# Fitting a minibinder to aldoketomutase

The target is aldoketomutase, possibly a single domain of it: MKFLHSMIRVTDVEKSLHFYTELLGLKLLRKKDYPQGRFTLYYLATEEGEPEIEFTHNWDTQEYTQGNNFGHFAFQVDNIYQLCERLEEAGITILRPPRDGHMAFIKDPNGISIELLQAGDALPPSDKWRNRESVGSW

The starting binder has 72 residues in four helices: QRNYTEEDFDRADEEIYEESSQDPEYQALAAAGTLTPDVVQRLIDAFAERNPEERDLYYAFAEELMEVMAAQ

A model of the two together, with the target as the first chain:
Amino acid sequence: MKFLHSMIRVTDVEKSLHFYTELLGLKLLRKKDYPQGRFTLYYLATEEGEPEIEFTHNWDTQEYTQGNNFGHFAFQVDNIYQLCERLEEAGITILRPPRDGHMAFIKDPNGISIELLQAGDALPPSDKWRNRESVGSW
Amino acid sequence: QRNYTEEDFDRADEEIYEESSQDPEYQALAAAGTLTPDVVQRLIDAFAERNPEERDLYYAFAEELMEVMAAQ
Repeated sequence: MKFLHSMIRVTDVEKSLHFYTELLGLKLLRKKDYPQGRFTLYYLATEEGEPEIEFTHNWDTQEYTQGNNFGHFAFQVDNIYQLCERLEEAGITILRPPRDGHMAFIKDPNGISIELLQAGDALPPSDKWRNRESVGSW
Repeated sequence: QRNYTEEDFDRADEEIYEESSQDPEYQALAAAGTLTPDVVQRLIDAFAERNPEERDLYYAFAEELMEVMAAQ
């Protein structure tokens, strides 16, 4: 058994692609249009051969609900402080700040929860983050 | 019996969509968000009957599209 991909539905493709590729560093591996069905599929991963996130863009659907069951994706990151600073500068709310130098939570443009985990040991305390309050829920 | 490639299905999709997208009924259903799989199937079947030289390709494409749409 091999885990191949997880699928999410997206409304704003450009915004979702920007978030996952430019901000998080994933690669867009392939795109498949189905014009007669009025949908497009996108496949993203941290690297070719790794597990993928599939975007389904239904051309005529303007919004989705998350329900109460959905969890989160998780990504291991090289420097959680640097990434969270870059995300915040790009207008992303840091819902659970990396106070411990180890873990943070954000949401993608579609409301999907994203867990960020520091590779290796937690980073030394940061004045910017150590006392930062959480916002909302994740 | 024929093994259609991804490029064959891409061509079929584009050919059918080019005609359907100009159809007022299609435009109205799409705008209302009511372009159901059944309607899409009927439009492809009608196109296939009007284009008998490649009818088998268009029916094979319809089958593929219905399976993919069911996963959406």

The site centres on the target's stretch from K32 to F39, where P35, Q36 and G37 form a helical turn between strands carrying Y34, R38 and F39. Target R9, L41 and T56 lie nearby.

The structures and binding outcomes here are computed predictions, presumably reasonable but never measured. Each mutant is built on and compared with the baseline, the best design so far.

## Around the target's helical turn

Binder D13, in helix 1, rests against target Y34, P35 and Q36 and hydrogen-bonds to the Q36 backbone. Binder F61, in helix 4, also touches Q36. Is the D13E, F61H mutant a stronger or weaker binder than the baseline?

It is predicted to be far weaker, with no reliable bound pose. The longer glutamate may spoil the hydrogen bond, or histidine may pack less well, but their effects cannot be separated.

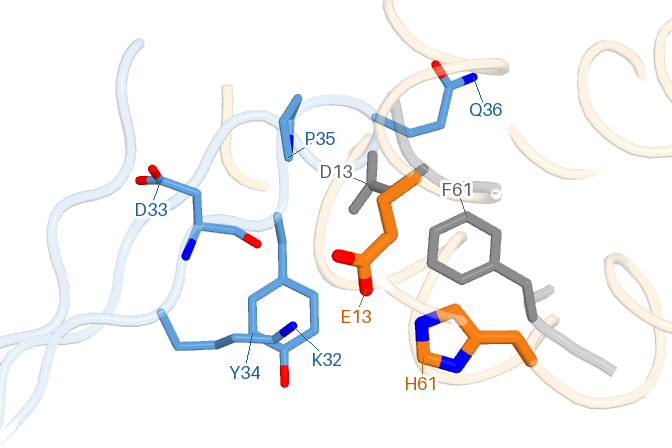
D13E and F61H laid onto the earlier pose, with old side chains gray, new ones orange and target residues K32 through Q36 blue. These views use one predicted model apiece and draw its polar contacts as dashes; the text follows the consensus of the predictions, so the two can differ.

Binder Y26, in helix 2, lies against target R38, while binder F61 meets target Q36. What is the binding outcome of Y26Q with F61N?

A large reduction is predicted, and the binder cannot be placed with confidence. Trading two aromatic rings for smaller, polar amides probably removes packing surface, though either substitution could be responsible.

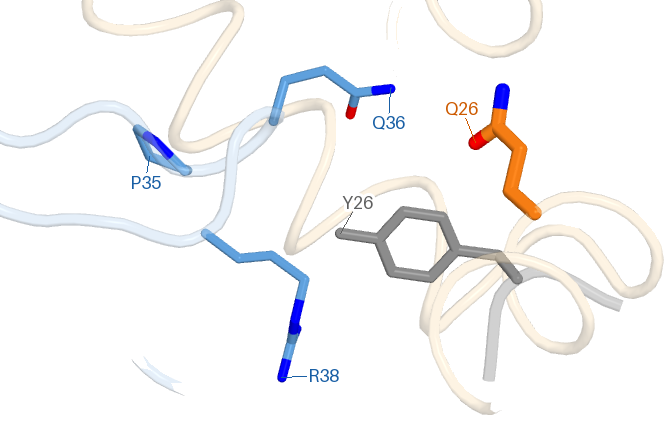
Y26Q laid onto the earlier pose, near target P35, Q36 and R38.

## Along target Y34 and F39

Binder E64, in helix 4, only grazes target Y34. Is the E64Y mutant worse at binding than the baseline?

No, they are predicted to be comparable, so the baseline stays. The tyrosine leans on target Y34 and hydrogen-bonds to it, while binder Y26 loses contact with target R38. The gain and loss may cancel.

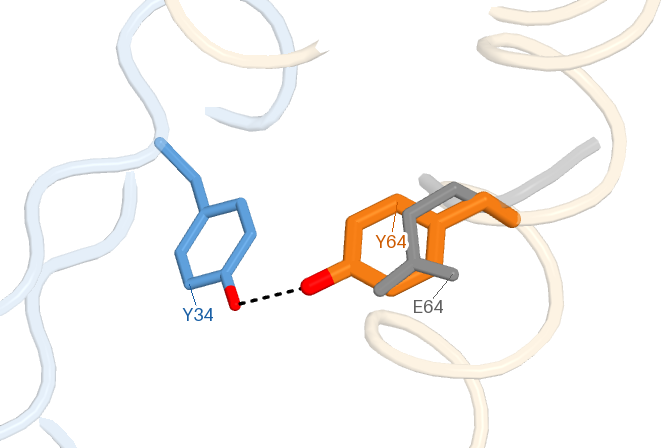
E64Y beside target Y34.

The next binder residue, L65, nestles among target Y34, Q36, G37 and F39. Might L65Y be expected to bind more poorly?

Yes, far poorer binding is expected, and no convincing pose emerges. Leucine seems to fill a snug space that cannot take a longer, rigid ring with a polar tip.

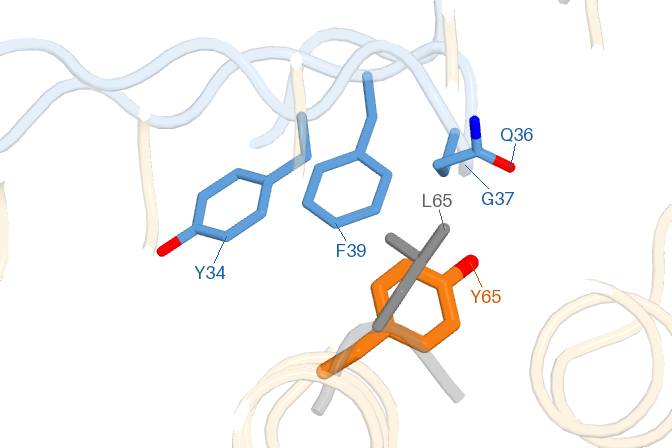
L65Y among target Y34, Q36, G37 and F39.

The binder's C-terminal Q72 touches target F39 and T56, hydrogen-bonds to T56, and bonds through its backbone to target R9. Does Q72M make a stronger or weaker binder?

The prediction is stronger, and this mutant becomes the baseline. Methionine keeps the packing and the backbone bond but gives up the bond to T56. Elsewhere, binder D13 stops packing against target Q36, and binder L65 against target G37. A flexible, nonpolar side chain may suit the surface beside F39.

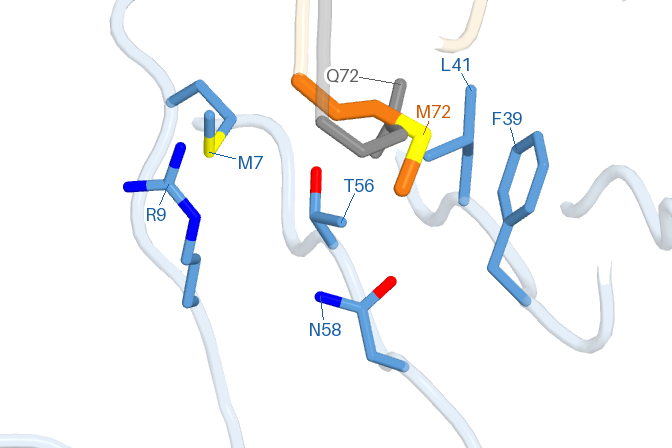
Q72M with target R9, F39, L41 and T56 nearby.

## The flanks of target Q36 and Y34

Binder V40, in helix 3, makes only glancing contact with target Q36. What does V40N do to binding?

It brings a predicted improvement and is carried forward. Asparagine hydrogen-bonds to both the backbone and the side chain of Q36, and binder L65 regains contact with target G37. The likely reason is that an amide, at little extra size, offers a donor and an acceptor where valine's side chain offers neither.

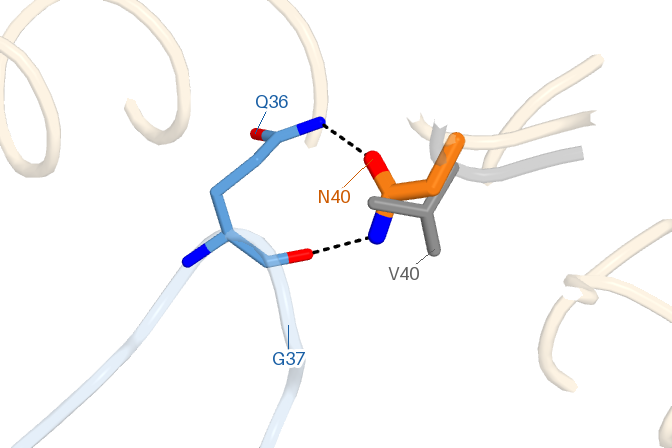
V40N beside target Q36 and G37.

Binder E64 still just brushes target Y34, and binder A71, farther along helix 4, has no lasting target contact. Is a mutant with E64Y and A71S worse at binding than the baseline?

No, it is predicted to be better, and both substitutions are kept. Y64 again packs against target Y34 and hydrogen-bonds to it, S71 makes no steady contact, and binder M72 loses its backbone bond to target R9. It is tempting to credit the tyrosine, but alone it made no clear difference on the starting design. The serine, the pairing or the changed baseline could each matter.

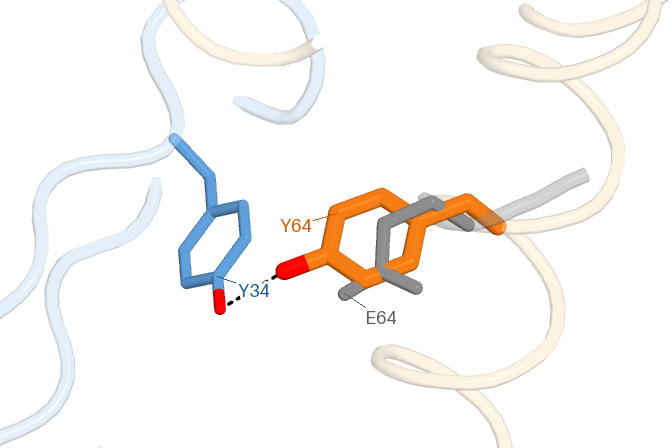
E64Y next to target Y34.

Back in helix 1, binder I16 sits against target Q36. Should we expect I16M to bind more poorly?

Yes, poorer binding is expected, so isoleucine stays. Methionine still touches Q36 and binder Y17 gains contact with target W59, but binder Y26 loses a hydrogen bond it makes to the Q36 backbone in the baseline. The longer side chain may unsettle its neighbours around the turn.

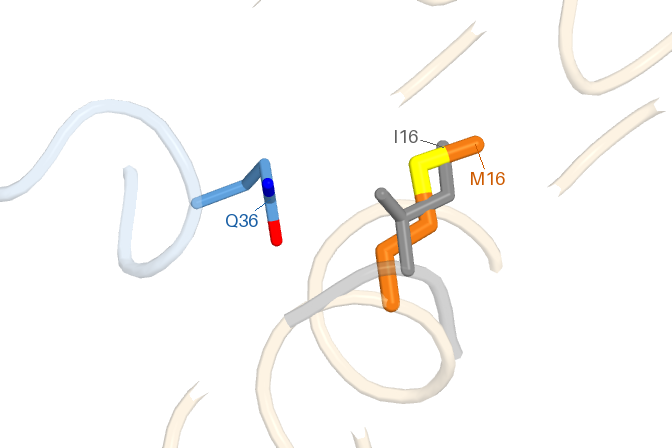
I16M beside target Q36.

Binder Y17 covers target P35 and Q36, and its backbone hydrogen-bonds to Q36. Is Y17R stronger or weaker than the baseline?

It is modelled as far weaker, without a trustworthy pose. Aromatic rings often pack well against proline, and a flexible, charged arginine is probably a poor replacement. Repulsion from target R38 could add to the cost.

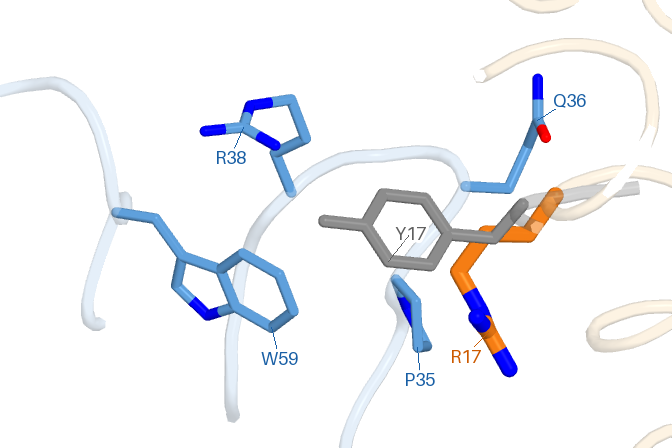
Y17R laid onto the earlier pose, near target P35, Q36, R38 and W59.

Binder Y59, in helix 4, has no consistent contact with the target. What is the binding outcome of Y59N?

No meaningful shift is predicted, and the baseline is unchanged. Asparagine also stays clear of the target, although binder M72 recovers its backbone bond to target R9. Distance from the interface probably explains the tolerance.

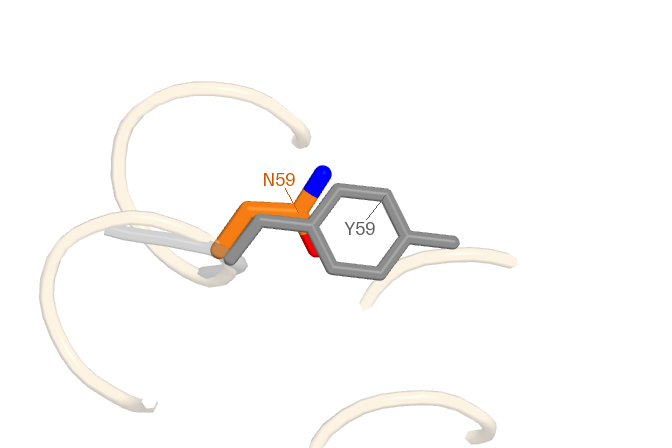
Y59N, with no target residue close enough to be drawn.

Binder I16, packed against target Q36, can also be shortened by one carbon. Is I16V worse at binding than the baseline?

No, their computed binding is comparable, and isoleucine remains. Valine still reaches Q36. Taken with I16M, this suggests that a compact, beta-branched side chain fits here better than a long, flexible one.

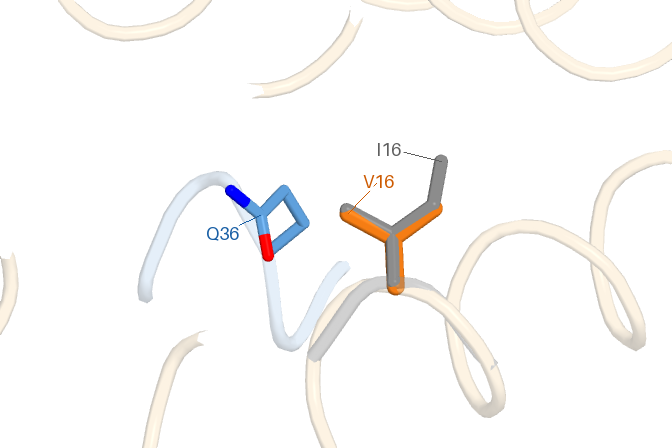
I16V beside target Q36.

## The R38 edge and the binder's tail

Binder L35, in the loop between helices 2 and 3, scarcely reaches target R38, while binder S71 has no stable target contact. Might L35I with S71N be expected to bind more poorly?

Yes, the prediction is poorer, and neither is kept. I35 now packs against R38, and N71 grazes target M7. Binder N40 adds packing with target Q36, and binder M72 regains its backbone bond to target R9. However, binder Y26 and A30 stop packing against R38, and Y26 moves its hydrogen bond from the Q36 backbone to R38. That rearrangement may outweigh the gains, though it cannot be pinned on either substitution.

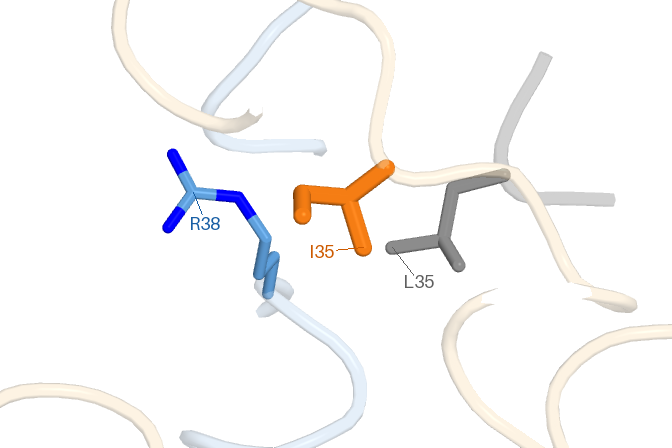
L35I beside target R38.

Binder F9, in helix 1, makes no regular target contact, whereas binder M72 lies on target F39, L41 and T56. Is the F9L, M72Q mutant stronger or weaker than the baseline?

Neither: it is predicted to be about on par, and the baseline holds. L9 stays off the target. Q72 touches L41, hydrogen-bonds to T56 and bonds through its backbone to target R9, while binder Y17 picks up target W59. Polar bonds may make up for lost packing, so methionine's earlier advantage could depend on context, or be masked by F9L.

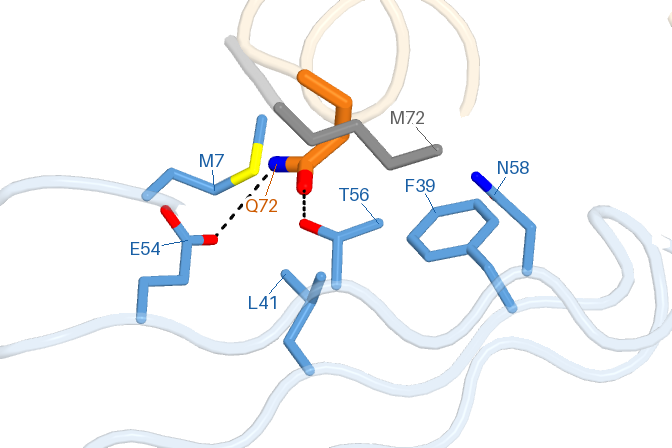
M72Q with target F39, L41 and T56 nearby.

Binder L35 remains at the fringe of target R38. How does binding respond to L35D?

A large reduction is predicted, with no dependable pose. Aspartate near arginine might suggest a salt bridge, and leucine's slight target contact does not explain the loss. Perhaps its shape and nonpolar character support the binder's own loop.

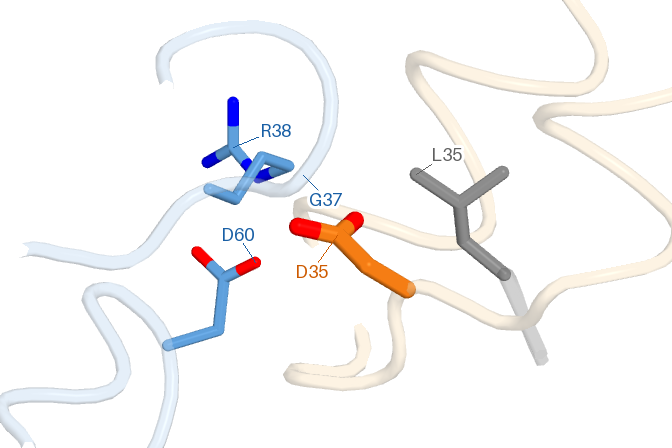
L35D laid onto the earlier pose, near target G37, R38 and D60.

## Hydrogen bonds at target Q36 and Y34

Binder S20, in helix 1, hydrogen-bonds to target Q36. Binder Y26 bonds to that residue's backbone and rests on target R38. Is a mutant with S20K and Y26K worse at binding?

Yes, it is predicted to be far worse, and its placement becomes uncertain. Two long, positive side chains may disrupt the bonds to Q36 and repel R38, but their separate shares are unknown.

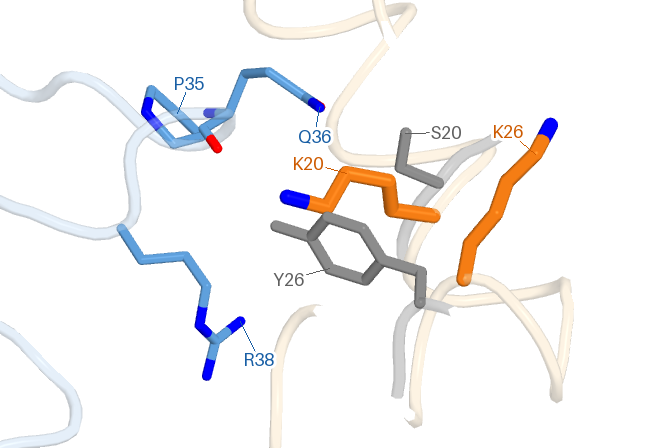
S20K and Y26K laid onto the earlier pose, near target P35, Q36 and R38.

Binder Y64 both packs against and hydrogen-bonds to target Y34. Would Y64W be expected to bind more poorly?

Yes, poorer binding is expected, and tyrosine stays. Tryptophan keeps the packing but not the bond. Binder D13, M69 and S71 gain contacts with target Q36, G37 and R9, respectively, yet binder Y26 loses its bond to Q36, and both it and binder A30 come away from target R38. Since glutamate also lacked the Y34 bond and once matched tyrosine, the bulky ring may do its harm by shifting the binder.

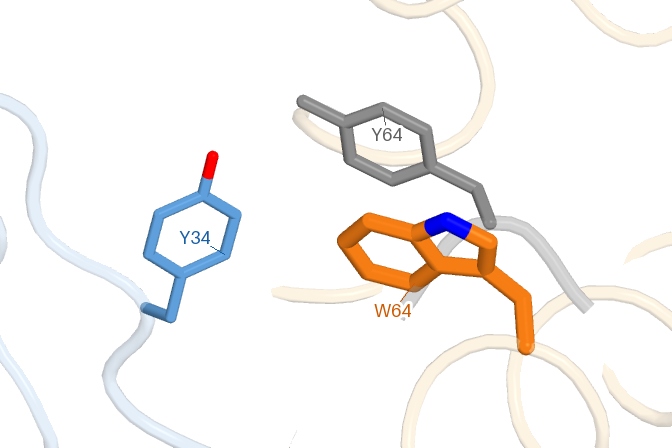
Y64W beside target Y34.

## The whole interface

The best design carries V40N, Y64 from E64Y, A71S and Q72M. It has a confidently modelled interface and is predicted to bind far better than the start: QRNYTEEDFDRADEEIYEESSQDPEYQALAAAGTLTPDVNQRLIDAFAERNPEERDLYYAFAEYLMEVMASM

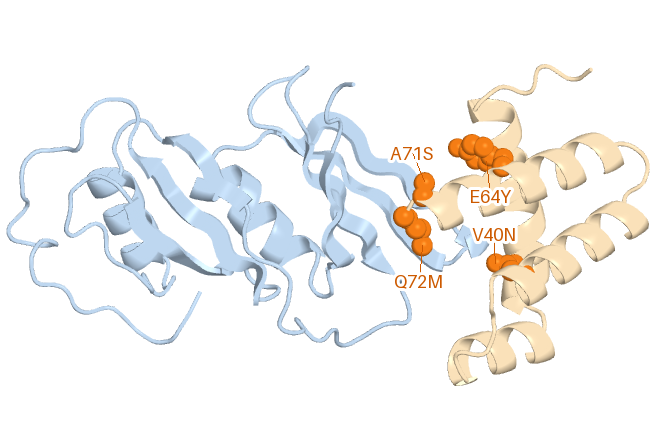
The final complex, with the target pale blue, the binder pale orange and side chains that differ from the start as orange spheres.

The predictions favor a binder that surrounds target Q36 with hydrogen-bond partners and close packing. Binder D13, S20, Y26 and N40 supply side-chain bonds, with the clearest evidence for asparagine at 40. Packing comes from aromatic Y17, Y26 and F61, a compact branched residue at 16, I44, and leucine at 65. Positions 13, 20, 26 and 61 change only in pairs, so their individual needs are less certain.

Along target Y34 and F39, the favored binder surface is largely nonpolar: L65, V68, M69 and M72, with tyrosine at 64. The benefits at 64 and 72 appear to depend on context. Binder E6 and D10 form salt bridges with target K32, and E6 also with target R30, though no mutant tests them.

The predictions argue against longer or bulkier side chains at binder 16 and 65, tryptophan at 64, positive charges around the target's turn, and aspartate in place of binder L35, however marginal that leucine looks at the interface.